Q: The target is a DUF7006 family protein from Enterococcus casseliflavus, and the binder is a nanobody. How does the starting design sit?
Target sequence: MIEIVNNDVFDNAEAYFEYFDKKCVELGKYERNYKVVEEIKKICGEMLEAINAITPDTFFNSVSKILGYDARLQILIEMANEFPMLSSEQVIELSRKEYKSYSKELCGYFLKDVVPHSLYFSVN
Starting binder sequence: EVQLQASGGGLVQAGGSLRLSCAASRSKGIIWLMGWYRQAPGKQRELVASILRSGFAEYPDSVKGRFAISRDNAENTVYLQMNSLKPEDTAVYYCNTRLLGGQEFWGQGTQVTVSS

In silico complex, binder last:
Amino acid sequence: MIEIVNNDVFDNAEAYFEYFDKKCVELGKYERNYKVVEEIKKICGEMLEAINAITPDTFFNSVSKILGYDARLQILIEMANEFPMLSSEQVIELSRKEYKSYSKELCGYFLKDVVPHSLYFSVN
Amino acid sequence: EVQLQASGGGLVQAGGSLRLSCAASRSKGIIWLMGWYRQAPGKQRELVASILRSGFAEYPDSVKGRFAISRDNAENTVYLQMNSLKPEDTAVYYCNTRLLGGQEFWGQGTQVTVSS
């Protein structure tokens, strides 16, 4: 079970990545979003690599990295939809700045509300 | 559920200034976008200003240069400084928040009246 920043719940990693495949199809209907779609796919690939690299010794660092990727994906999608007047390059850059503003808050949200109950039991 | 409490409206003469504020109650989600909209009688609600957590702000041409939006991320509070007010700015002003994931919440509104 995977719970993401907006509290959506997925049965497994494949369902999670299928969600983003659907978002990429929707965004990709417009040429202005093509580089955003490429960025989403890149982040999904990096996220999958991080998931596959989880070991007991790397667990908390890996999970923290994965939730960072999840937040970046959500921000990218929301930014592209909210600001259709911006270029893909502007959307990507603004999304990175927005993510940076959340990084401490996301860590607190994750440690308090998500990790102790969901992922800790999954590993132990 | 986000609860929004707006304040700071009132009556002012043309050319004057007002500052609106709106505090959002803490919610389970992440507050992404905060903004102000306004609605005059018989008109549709329209965007006045919006602001991201990073500080990126957007304004329609009708208020650009006269209004300034800002936010305090620690207090989940958004502000609208309105300068050089005109009678056509008369409306009920509503604050708005959007969480990551698209969920949207509205405040009760505060009346702003600009006399000639």
């Amino acid at each position: 079970m995977i719970e993401i920043v907006n509290n959506d719940v997925f049965d497994n990693a494949e369902a999670y990545f299928e969600y983003f495949d659907k978002k990429c199809v929707e965004l990709g209907k417009y040429e202005r979003n093509y580089k955003v779609v490429e960025e989403i796919k890149k982040i999904c690939g990096e996220m999958l690599e991080a998931i596959n690299a989880i070991t007991p010794d790397t667990f908390f660092n890996s999970v923290s990295k994965i939730l960072g990727y999840d937040a970046r994906l959500q921000i990218l999608i929301e930014m592209a939809n909210e600001f259709p007047m911006l270029s893909s390059e502007q959307v990507i850059e603004l999304s990175r700045k927005e993510y940076k503003s959340y990084s401490k808050e996301l860590c607190g949200y994750f440690l308090k509300d998500v990790v102790p109950h969901s992922l800790y039991f999954s590993v132990n | 559920e986000v609860q929004l409490q707006a304040s700071g409206g009132g009556l002012v003469q043309a050319g004057g200034s007002l500052r609106l504020s709106c505090a959002a109650s803490r919610s389970k989600g992440i507050i992404w976008l905060m903004g102000w909209y306004r609605q005059a009688p018989g008109k549709q609600r329209e965007l006045v200003a919006s602001i991201l957590r990073s500080g990126f702000a957007e304004y329609p041409d009708s208020v650009k240069g006269r209004f300034a939006i800002s936010r305090d991320n620690a207090e989940n509070t958004v502000y609208l400084q309105m300068n050089s007010l005109k009678p056509e700015d008369t409306a009920v002003y509503y604050c708005n928040t959007r969480l990551l994931g698209g969920q949207e919440f509205w405040g009760q509104g505060t009346q702003v009246t600009v006399s000639s």

A: Structures and outcomes here are all computed; no assay stands behind them. Residues are counted straight along each chain, so antibody numbering schemes don't apply.

The binder's three loops are modelled against a mostly helical face of the target. In the first loop, Ile30 packs against the target's Tyr102, Glu105 and Leu106, while Trp32 lies over Glu78, Met79, Glu82, Glu98 and Tyr102. In the second, Leu52 and Phe56 fill a greasy patch around Phe83 and Leu94, Arg53 pairs with Glu105, and Ser54 hydrogen-bonds to Glu98. In the third, Arg98 pairs with Glu82, Leu100 rests on Ile75, and the backbones of Gly101 and Gly102 bond to Glu78. The surface thus mixes oily patches with many acidic residues.

Q: Take the mutant with Arg53Lys, Glu58Arg and Gly101Tyr. Is it an improvement in binding?

A: Neither better nor worse, by prediction, so the starting design stays the best design so far. Lys53 keeps the salt bridge to Glu105 but loses the bonds to Glu98 and Ser101. Arg58 gains a salt bridge to Glu82, where Glu58 only packed on Phe83. Tyr101 gives up the backbone bond to Glu78, packs on Asn6, Gln74 and Tyr109, and hydrogen-bonds to Asp70. Gains and losses may simply offset each other.

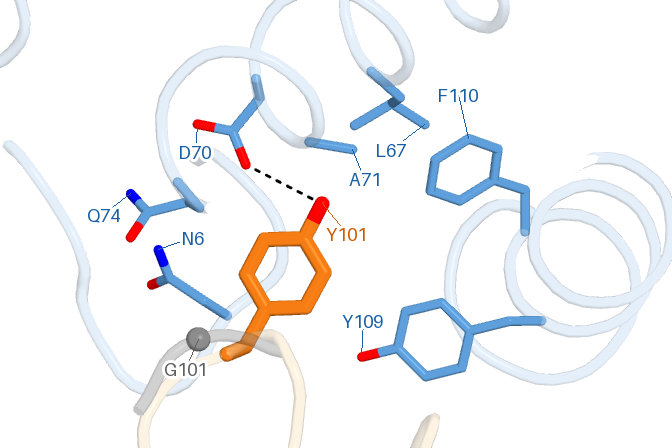
Close-up of Gly101Tyr, with the old binder laid onto the new pose: old side chain gray, new one orange, and target residues, including Asp70, Gln74 and Tyr109, blue. Throughout, dashed lines are the polar contacts of just the one model drawn; a bond that most other predictions lack is treated as absent in the text.

Q: Is the mutant with Leu52Pro and Gly101Gln predicted to bind more strongly?

A: No, it appears comparable, and the best design so far is unchanged. Pro52 touches only Phe83, whereas Leu52 also reached Met79, Leu94 and Glu98. Gln101 swaps the backbone bond to Glu78 for packing and a hydrogen bond at Gln74. The new polar contact perhaps makes up for the lost oily ones.

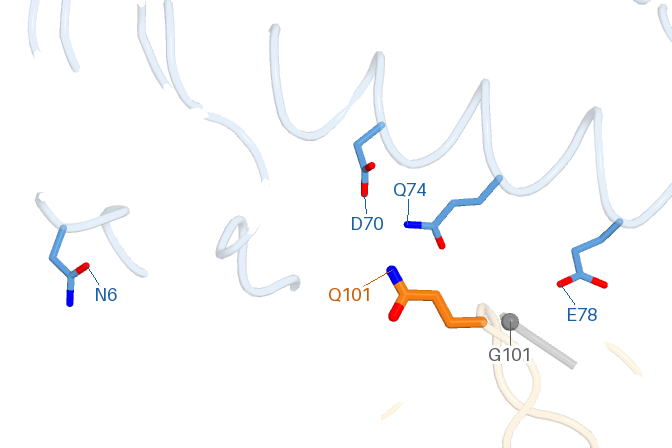
Close-up of Gly101Gln, with target residues Asn6, Asp70, Gln74 and Glu78.

Q: Arg53Gln on its own: is its effect on affinity positive, negative or null?

A: Positive, by prediction, and Gln53 is carried forward. The salt bridge to Glu105 becomes a hydrogen bond, while the backbone bond to Glu98 and the side chain's bond to the backbone of Ser101 both remain. A neutral polar side chain evidently can serve here, though the contacts don't show why it should beat arginine.

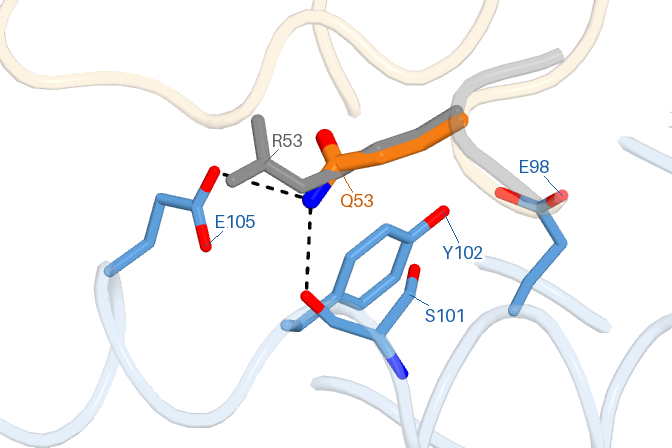
Close-up of Arg53Gln, with target residues Glu98, Ser101, Tyr102 and Glu105.

Q: What is the outcome of Leu52Arg with Ser54Val on complex formation?

A: It is predicted to be strongly disfavoured, so both replacements are dropped. Leu52 had packed on Met79, Phe83 and Glu98, and Ser54 had hydrogen-bonded to Glu98. The model gives no reliable placement for the mutant, so new contacts can't be read. A likely problem is charge placed in an oily pocket, but the two replacements can't be separated.

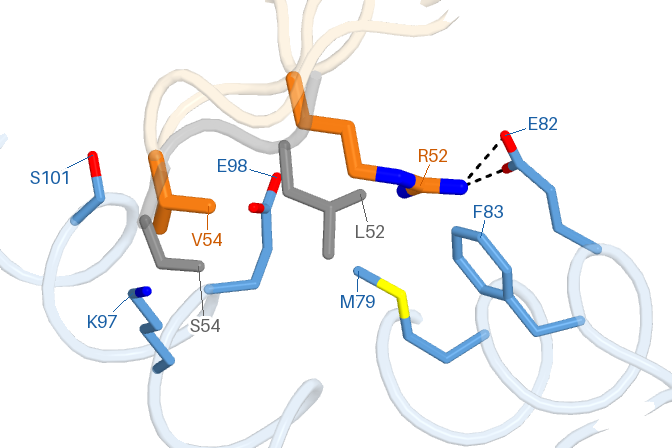
Close-up of Ser54Val and Leu52Arg, with target residues Met79, Glu82, Phe83, Lys97, Glu98 and Ser101.

Q: Could you say whether Leu33Phe with Gln53Met is a favourable change?

A: Unfavourable, by prediction; Leu33 and Gln53 stay. Phe33 still packs on Glu82, as Leu33 did. Met53 keeps the backbone bond to Glu98 but loses the side-chain bonds to Ser101 and Glu105. Methionine's oily side chain is a poor stand-in for glutamine's polar one, which may account for part of the loss.

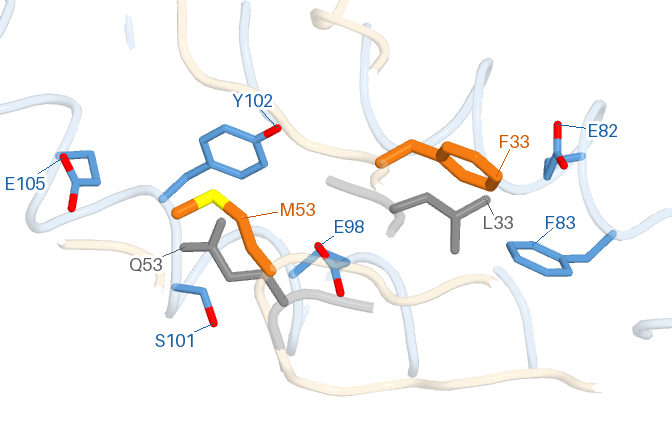
Close-up of Gln53Met and Leu33Phe, with target residues including Glu82, Glu98, Ser101 and Glu105.

Q: Does the mutant with Phe56Tyr and Gly101Leu represent an improvement?

A: No, a predicted regression, and neither replacement is kept. Tyr56 actually touches more, reaching Phe83 and Leu86 as well as Leu94. Leu101, however, loses the backbone bond to Glu78 and packs on Asn6 instead, and Gln53 loses its bond to the backbone of Ser101. Those lost polar contacts may outweigh the extra packing.

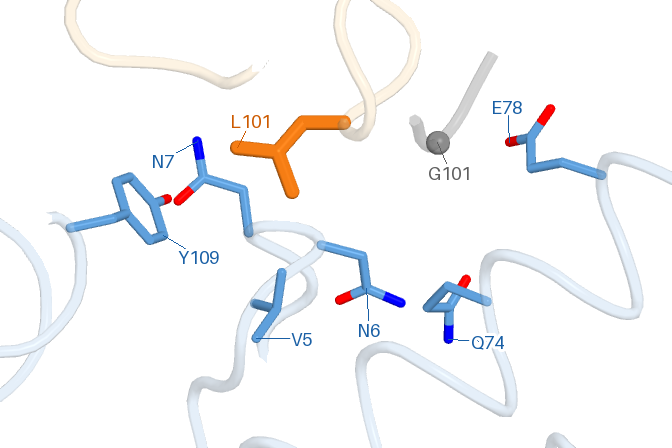
Close-up of Gly101Leu, with target residues Val5, Asn6, Asn7, Gln74, Glu78 and Tyr109.

Q: Is the mutant with Ile30Ser and Phe56Leu predicted to bind more strongly?

A: No, it appears far weaker, and the best design so far stands. Ile30 had packed on Tyr102 and Glu105, and Phe56 on Leu94. No trustworthy pose emerges for the mutant. Both replacements shrink a side chain that packs, which plausibly weakens the loops' hold, but neither can be blamed alone.

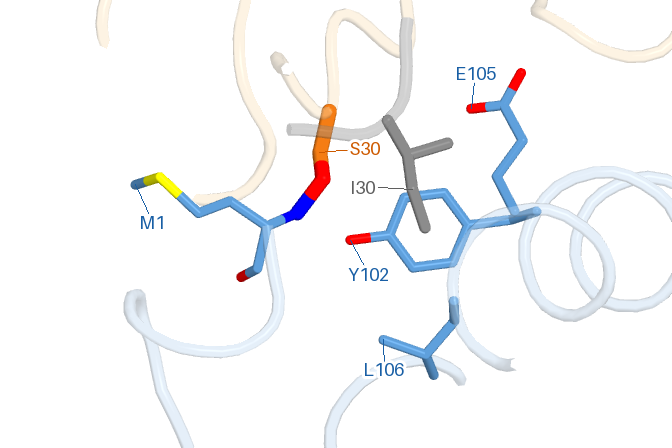
Close-up of Ile30Ser, with target residues Met1, Tyr102, Glu105 and Leu106.

Q: Is the effect of Trp32Phe with Glu58Lys positive, negative or null?

A: Positive, by prediction, and both are carried forward. Phe32 keeps its packing on Glu78 and Met79 but gives up Ile75, Glu82 and Phe83. Lys58 still packs on Phe83 and adds a salt bridge to Glu82 and a hydrogen bond to that residue's backbone. Swapping a negative charge for a positive one beside Glu82 probably helps, though the pair was only tried together.

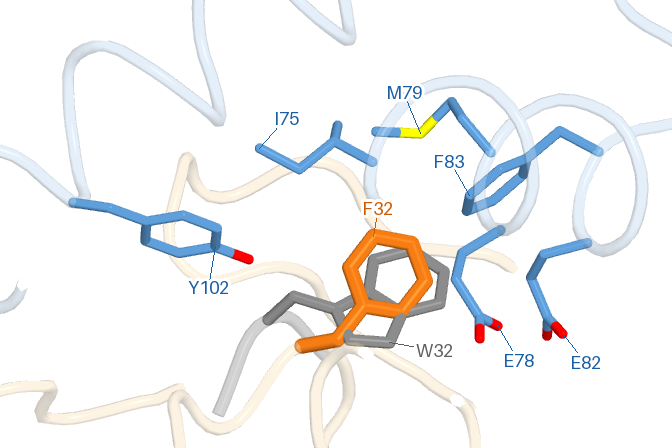
Close-up of Trp32Phe, with target residues Ile75, Glu78, Met79, Glu82, Phe83 and Tyr102.

Q: How do Phe32Tyr, Phe56Met and Gly101Lys together affect complex formation?

A: It is predicted to be disfavoured, so all three are set aside. Tyr32 gains a hydrogen bond to the backbone of Met79, Met56 packs on Phe83, Leu86 and Leu94, and Lys101 forms a salt bridge with Asp70. Against that, Gly102 loses its backbone bond to Glu78 and Leu52 its contact with Leu94. The new contacts seemingly don't repay that disturbance.

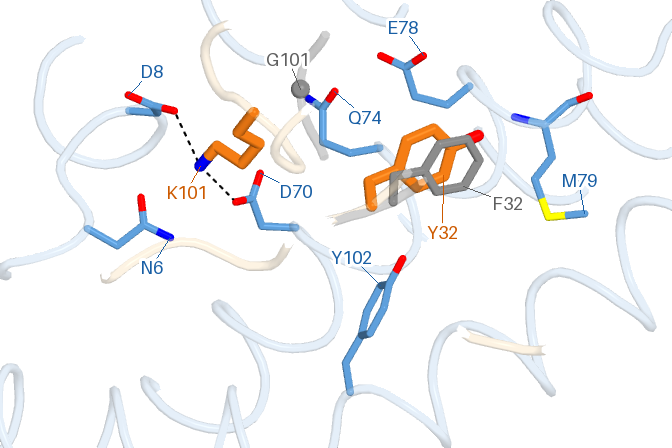
Close-up of Phe32Tyr and Gly101Lys, with target residues including Asp70, Gln74, Glu78 and Met79.

Q: Is Gly29Arg with Phe56Tyr and Arg98Val a favourable change?

A: Favourable, by prediction, and all three are carried forward. Arg29 comes only lightly near Glu3, where Gly29 touched nothing steadily. Tyr56 keeps the packing on Phe83 and Leu94. Val98 gives up salt bridges to Glu78 and Glu82 and makes only light contact with them. Lys58 still pairs with Glu82, so Arg98's charge may be dispensable, but the contacts don't show which replacement helps.

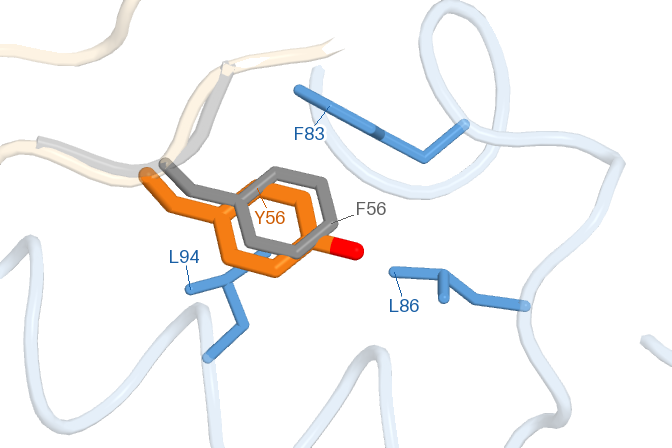
Close-up of Phe56Tyr, with target residues Phe83, Leu86 and Leu94.

Q: Does the mutant with Phe32Arg, Gly101Ile and Gly102Tyr represent an improvement?

A: No, it is predicted to be a large regression, and the best design so far holds. Phe32 had packed on Glu78, Met79 and Glu82, Gly101 had lain lightly near Gln74 and Glu78, and Gly102's backbone had bonded to Glu78. The mutant has no dependable pose. Putting bulk in place of two adjacent glycines may crowd the third loop, though Phe32Arg could matter as much.

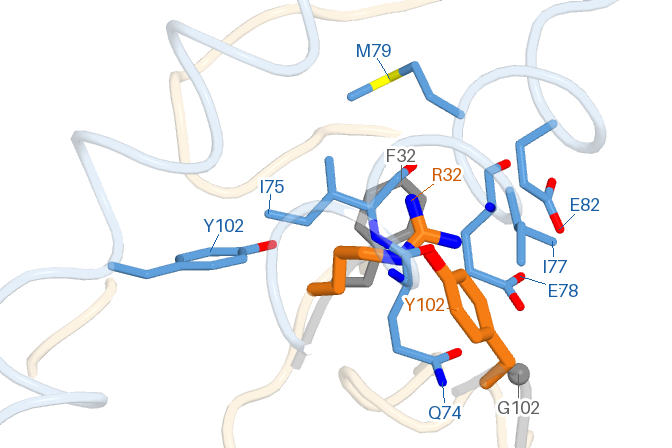
Close-up of Phe32Arg and Gly102Tyr, with the mutant laid onto the earlier design's pose and target residues including Gln74, Glu78, Met79 and Glu82.

Q: Is the mutant with Lys58Asp, Leu100Gln and Gly102Tyr predicted to bind more strongly?

A: No, it appears weaker, and none of the three is kept. Asp58 retains only the packing on Phe83, losing the salt bridge to Glu82. Gln100 leaves Gln74, Ile75 and Tyr102 for Tyr109. Tyr102 of the binder packs among Phe10, Tyr16, Tyr19 and Phe20 and bonds to Asp70 and Gln74, but the whole pose shifts and Phe32 leaves Met79. Aspartate's negative charge near Glu82 is one plausible cost.

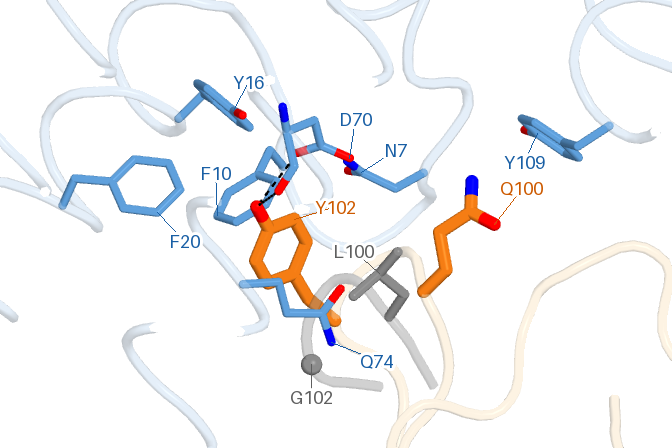
Close-up of Gly102Tyr and Leu100Gln, with the old binder laid onto the new pose and target residues including Phe10, Tyr16, Phe20, Asp70 and Gln74.

Q: Is the effect of Ile30Leu, Leu33Thr and Tyr56Leu positive, negative or null?

A: Strongly negative, by prediction, so the best design so far is unchanged. Leu30 trades Ile2 for Leu106 while keeping Tyr102 and Glu105. Thr33 makes only slight contact with Glu82, where Leu33 packed. Leu56 keeps Phe83 but loses Leu94, which Leu52 loses too. Thinner oily packing is a likely factor, without singling out one replacement.

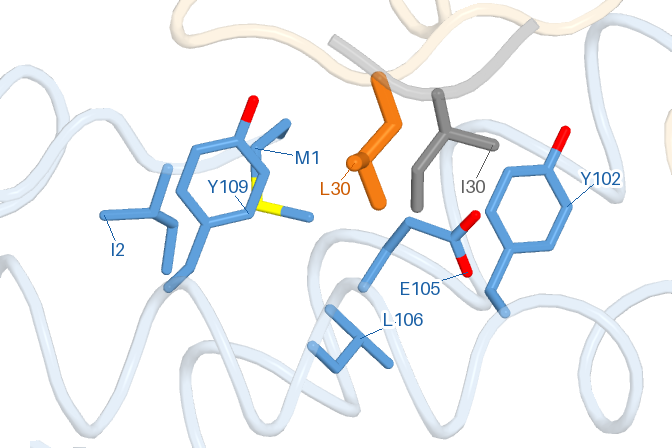
Close-up of Ile30Leu, with target residues including Ile2, Tyr102, Glu105 and Leu106.

Q: What do Leu52Tyr, Val98Ala and Gly101Met do to complex formation?

A: It is predicted to be strongly disfavoured, and all three are dropped. Tyr52 holds on to Met79 but loses Phe83, Leu94 and Glu98. Ala98 touches nothing steadily, and Met101 packs on Gln74. The pose shifts, and Leu33 comes off Glu82. Tyrosine's larger, more polar side chain may fit Leu52's pocket poorly.

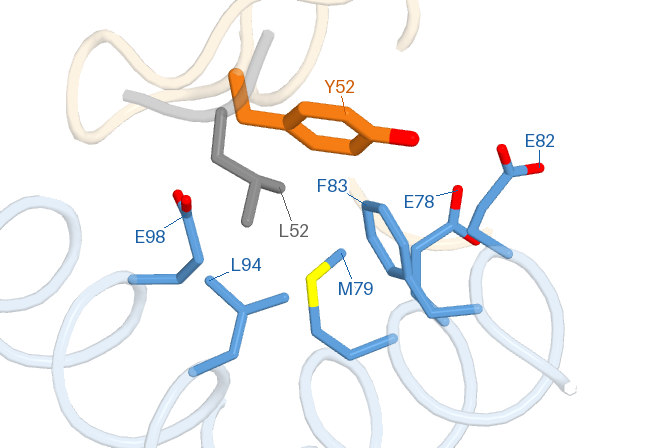
Close-up of Leu52Tyr, with target residues Glu78, Met79, Glu82, Phe83, Leu94 and Glu98.

Q: Could Ile31Phe, Leu52His and Lys58His together be a favourable change?

A: Unfavourable, and by a wide margin, in the prediction; the earlier residues stay. Ile31 had only grazed Tyr102, but Leu52 had packed on Met79, Phe83, Leu94 and Glu98, and Lys58 had paired with Glu82. The mutant's pose is too uncertain to read. Histidine is more polar than leucine and less reliably charged than lysine, so it may suit neither site.

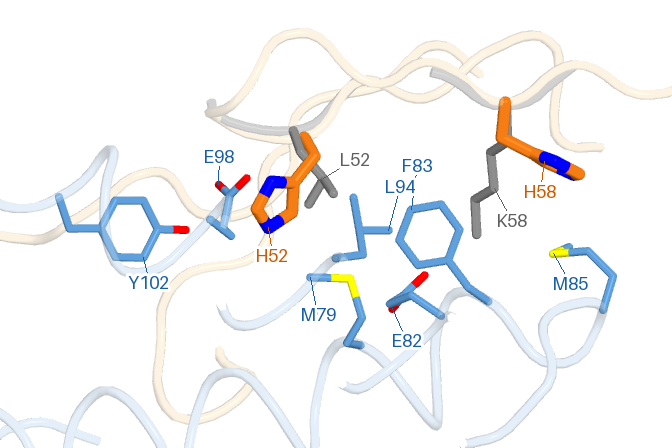
Close-up of Leu52His and Lys58His, with the mutant laid onto the earlier design's pose and target residues including Met79, Glu82, Phe83 and Leu94.

Q: Does Leu52Trp, alone, represent an improvement?

A: No, a large predicted regression, so Leu52 remains. This time the loss belongs to a single replacement. Leu52 had packed on Met79, Phe83, Leu94 and Glu98; with tryptophan, the model settles on no credible pose. Tryptophan is oily but much bulkier, so size is the likely obstacle.

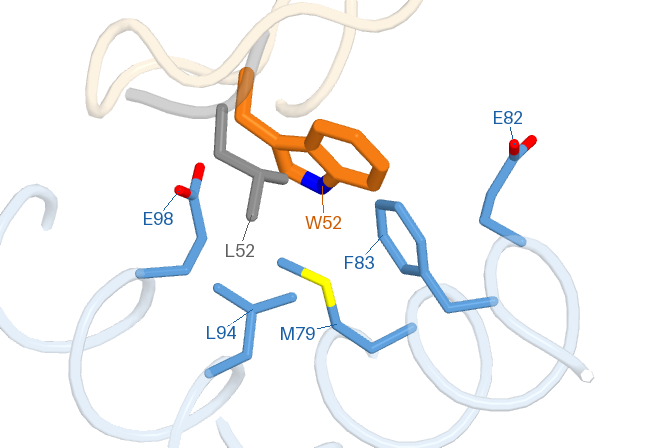
Close-up of Leu52Trp, with target residues Met79, Glu82, Phe83, Leu94 and Glu98.

Q: Is the mutant with Leu33Asn, Tyr56Ser and Gly101Phe predicted to bind more strongly?

A: No, it appears far weaker, and nothing is carried forward. Leu33 had packed on Glu82, Tyr56 on Phe83 and Leu94, and Gly101 had sat lightly by Gln74 and Glu78. No firm pose replaces these. Serine is too small to cover what tyrosine covered, which may contribute, but the three effects are tangled.

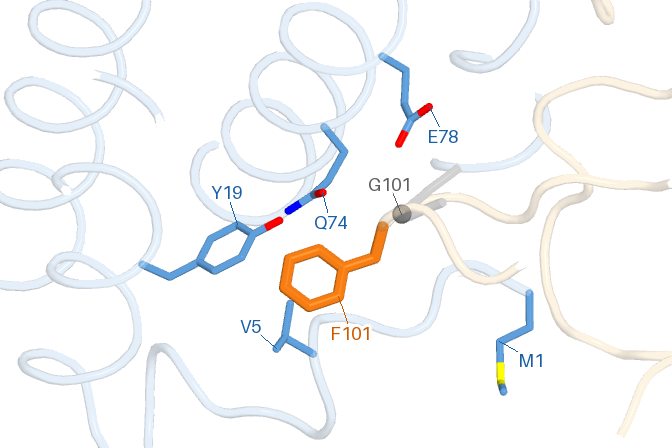
Close-up of Gly101Phe, with target residues Met1, Val5, Tyr19, Gln74 and Glu78.

Q: Is the effect of Phe32Tyr, Leu33Arg and Gly101Ala positive, negative or null?

A: Strongly negative, by prediction, and the best design so far stays as it was. Tyr32 adds a hydrogen bond to Glu82, Arg33 adds a salt bridge to the same residue, and Ala101 packs on Gln74. Yet Lys58 loses its own salt bridge to Glu82, and Leu52 comes away from Met79 and Leu94. Arg33 and Lys58 may be competing for one acidic partner.

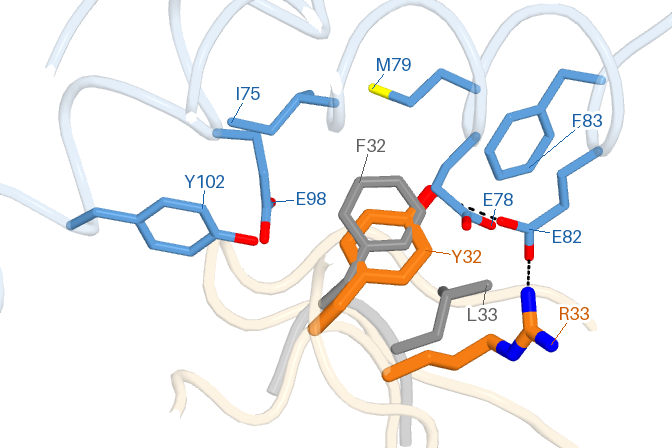
Close-up of Phe32Tyr and Leu33Arg, with target residues including Glu78, Met79, Glu82 and Phe83.

Q: Which design is the overall best, and what does this target want from a binder?

A: The best carries Gly29Arg, Trp32Phe, Arg53Gln, Phe56Tyr, Glu58Lys and Arg98Val, and is predicted to bind far better than the start.
Final binder sequence: EVQLQASGGGLVQAGGSLRLSCAASRSKRIIFLMGWYRQAPGKQRELVASILQSGYAKYPDSVKGRFAISRDNAENTVYLQMNSLKPEDTAVYYCNTVLLGGQEFWGQGTQVTVSS

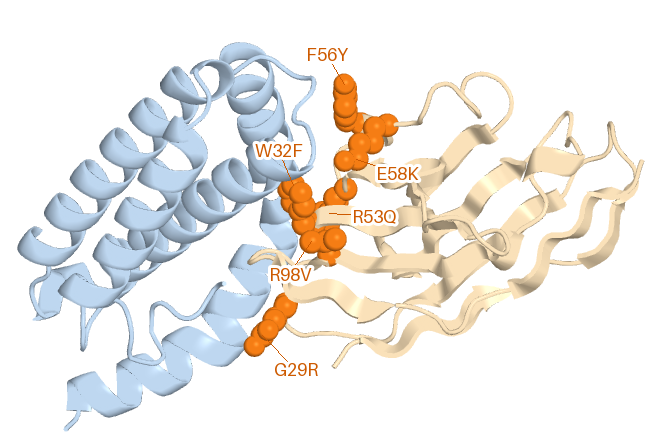
The whole final complex, target pale blue and binder pale orange, with the side chains that differ from the start shown as orange spheres.

Q: Position by position, what do the predictions favor?

A: They favor leucine at 52, against Met79, Phe83 and Leu94. Tryptophan alone does great harm there; arginine, tyrosine and histidine appear only in mutants that fare far worse, and proline in one that merely ties. At 53 they favor neutral, polar glutamine, which helps on its own beside Glu98, Ser101 and Glu105.

At 58, a positive charge facing Glu82 looks useful: lysine arrives with a gain and arginine with a tie, while aspartate and histidine come with losses. At 56, an aromatic ring over Phe83 and Leu94 seems best, since leucine, methionine and serine appear only in weaker mutants. Phenylalanine at 32, isoleucine at 30 and leucine at 33 and 100 supply further packing, and every mutant that alters them from the best design so far, apart from Trp32Phe itself, does worse.

Ser54 and Gly102 are best left to bond with Glu98 and Glu78. No replacement of Gly101 comes with a gain. What to avoid, then, is bulk or charge at 52, negative charge near Glu82, and larger side chains at the third loop's glycines. Apart from 52 and 53, these lessons rest on replacements made together, so they remain tentative.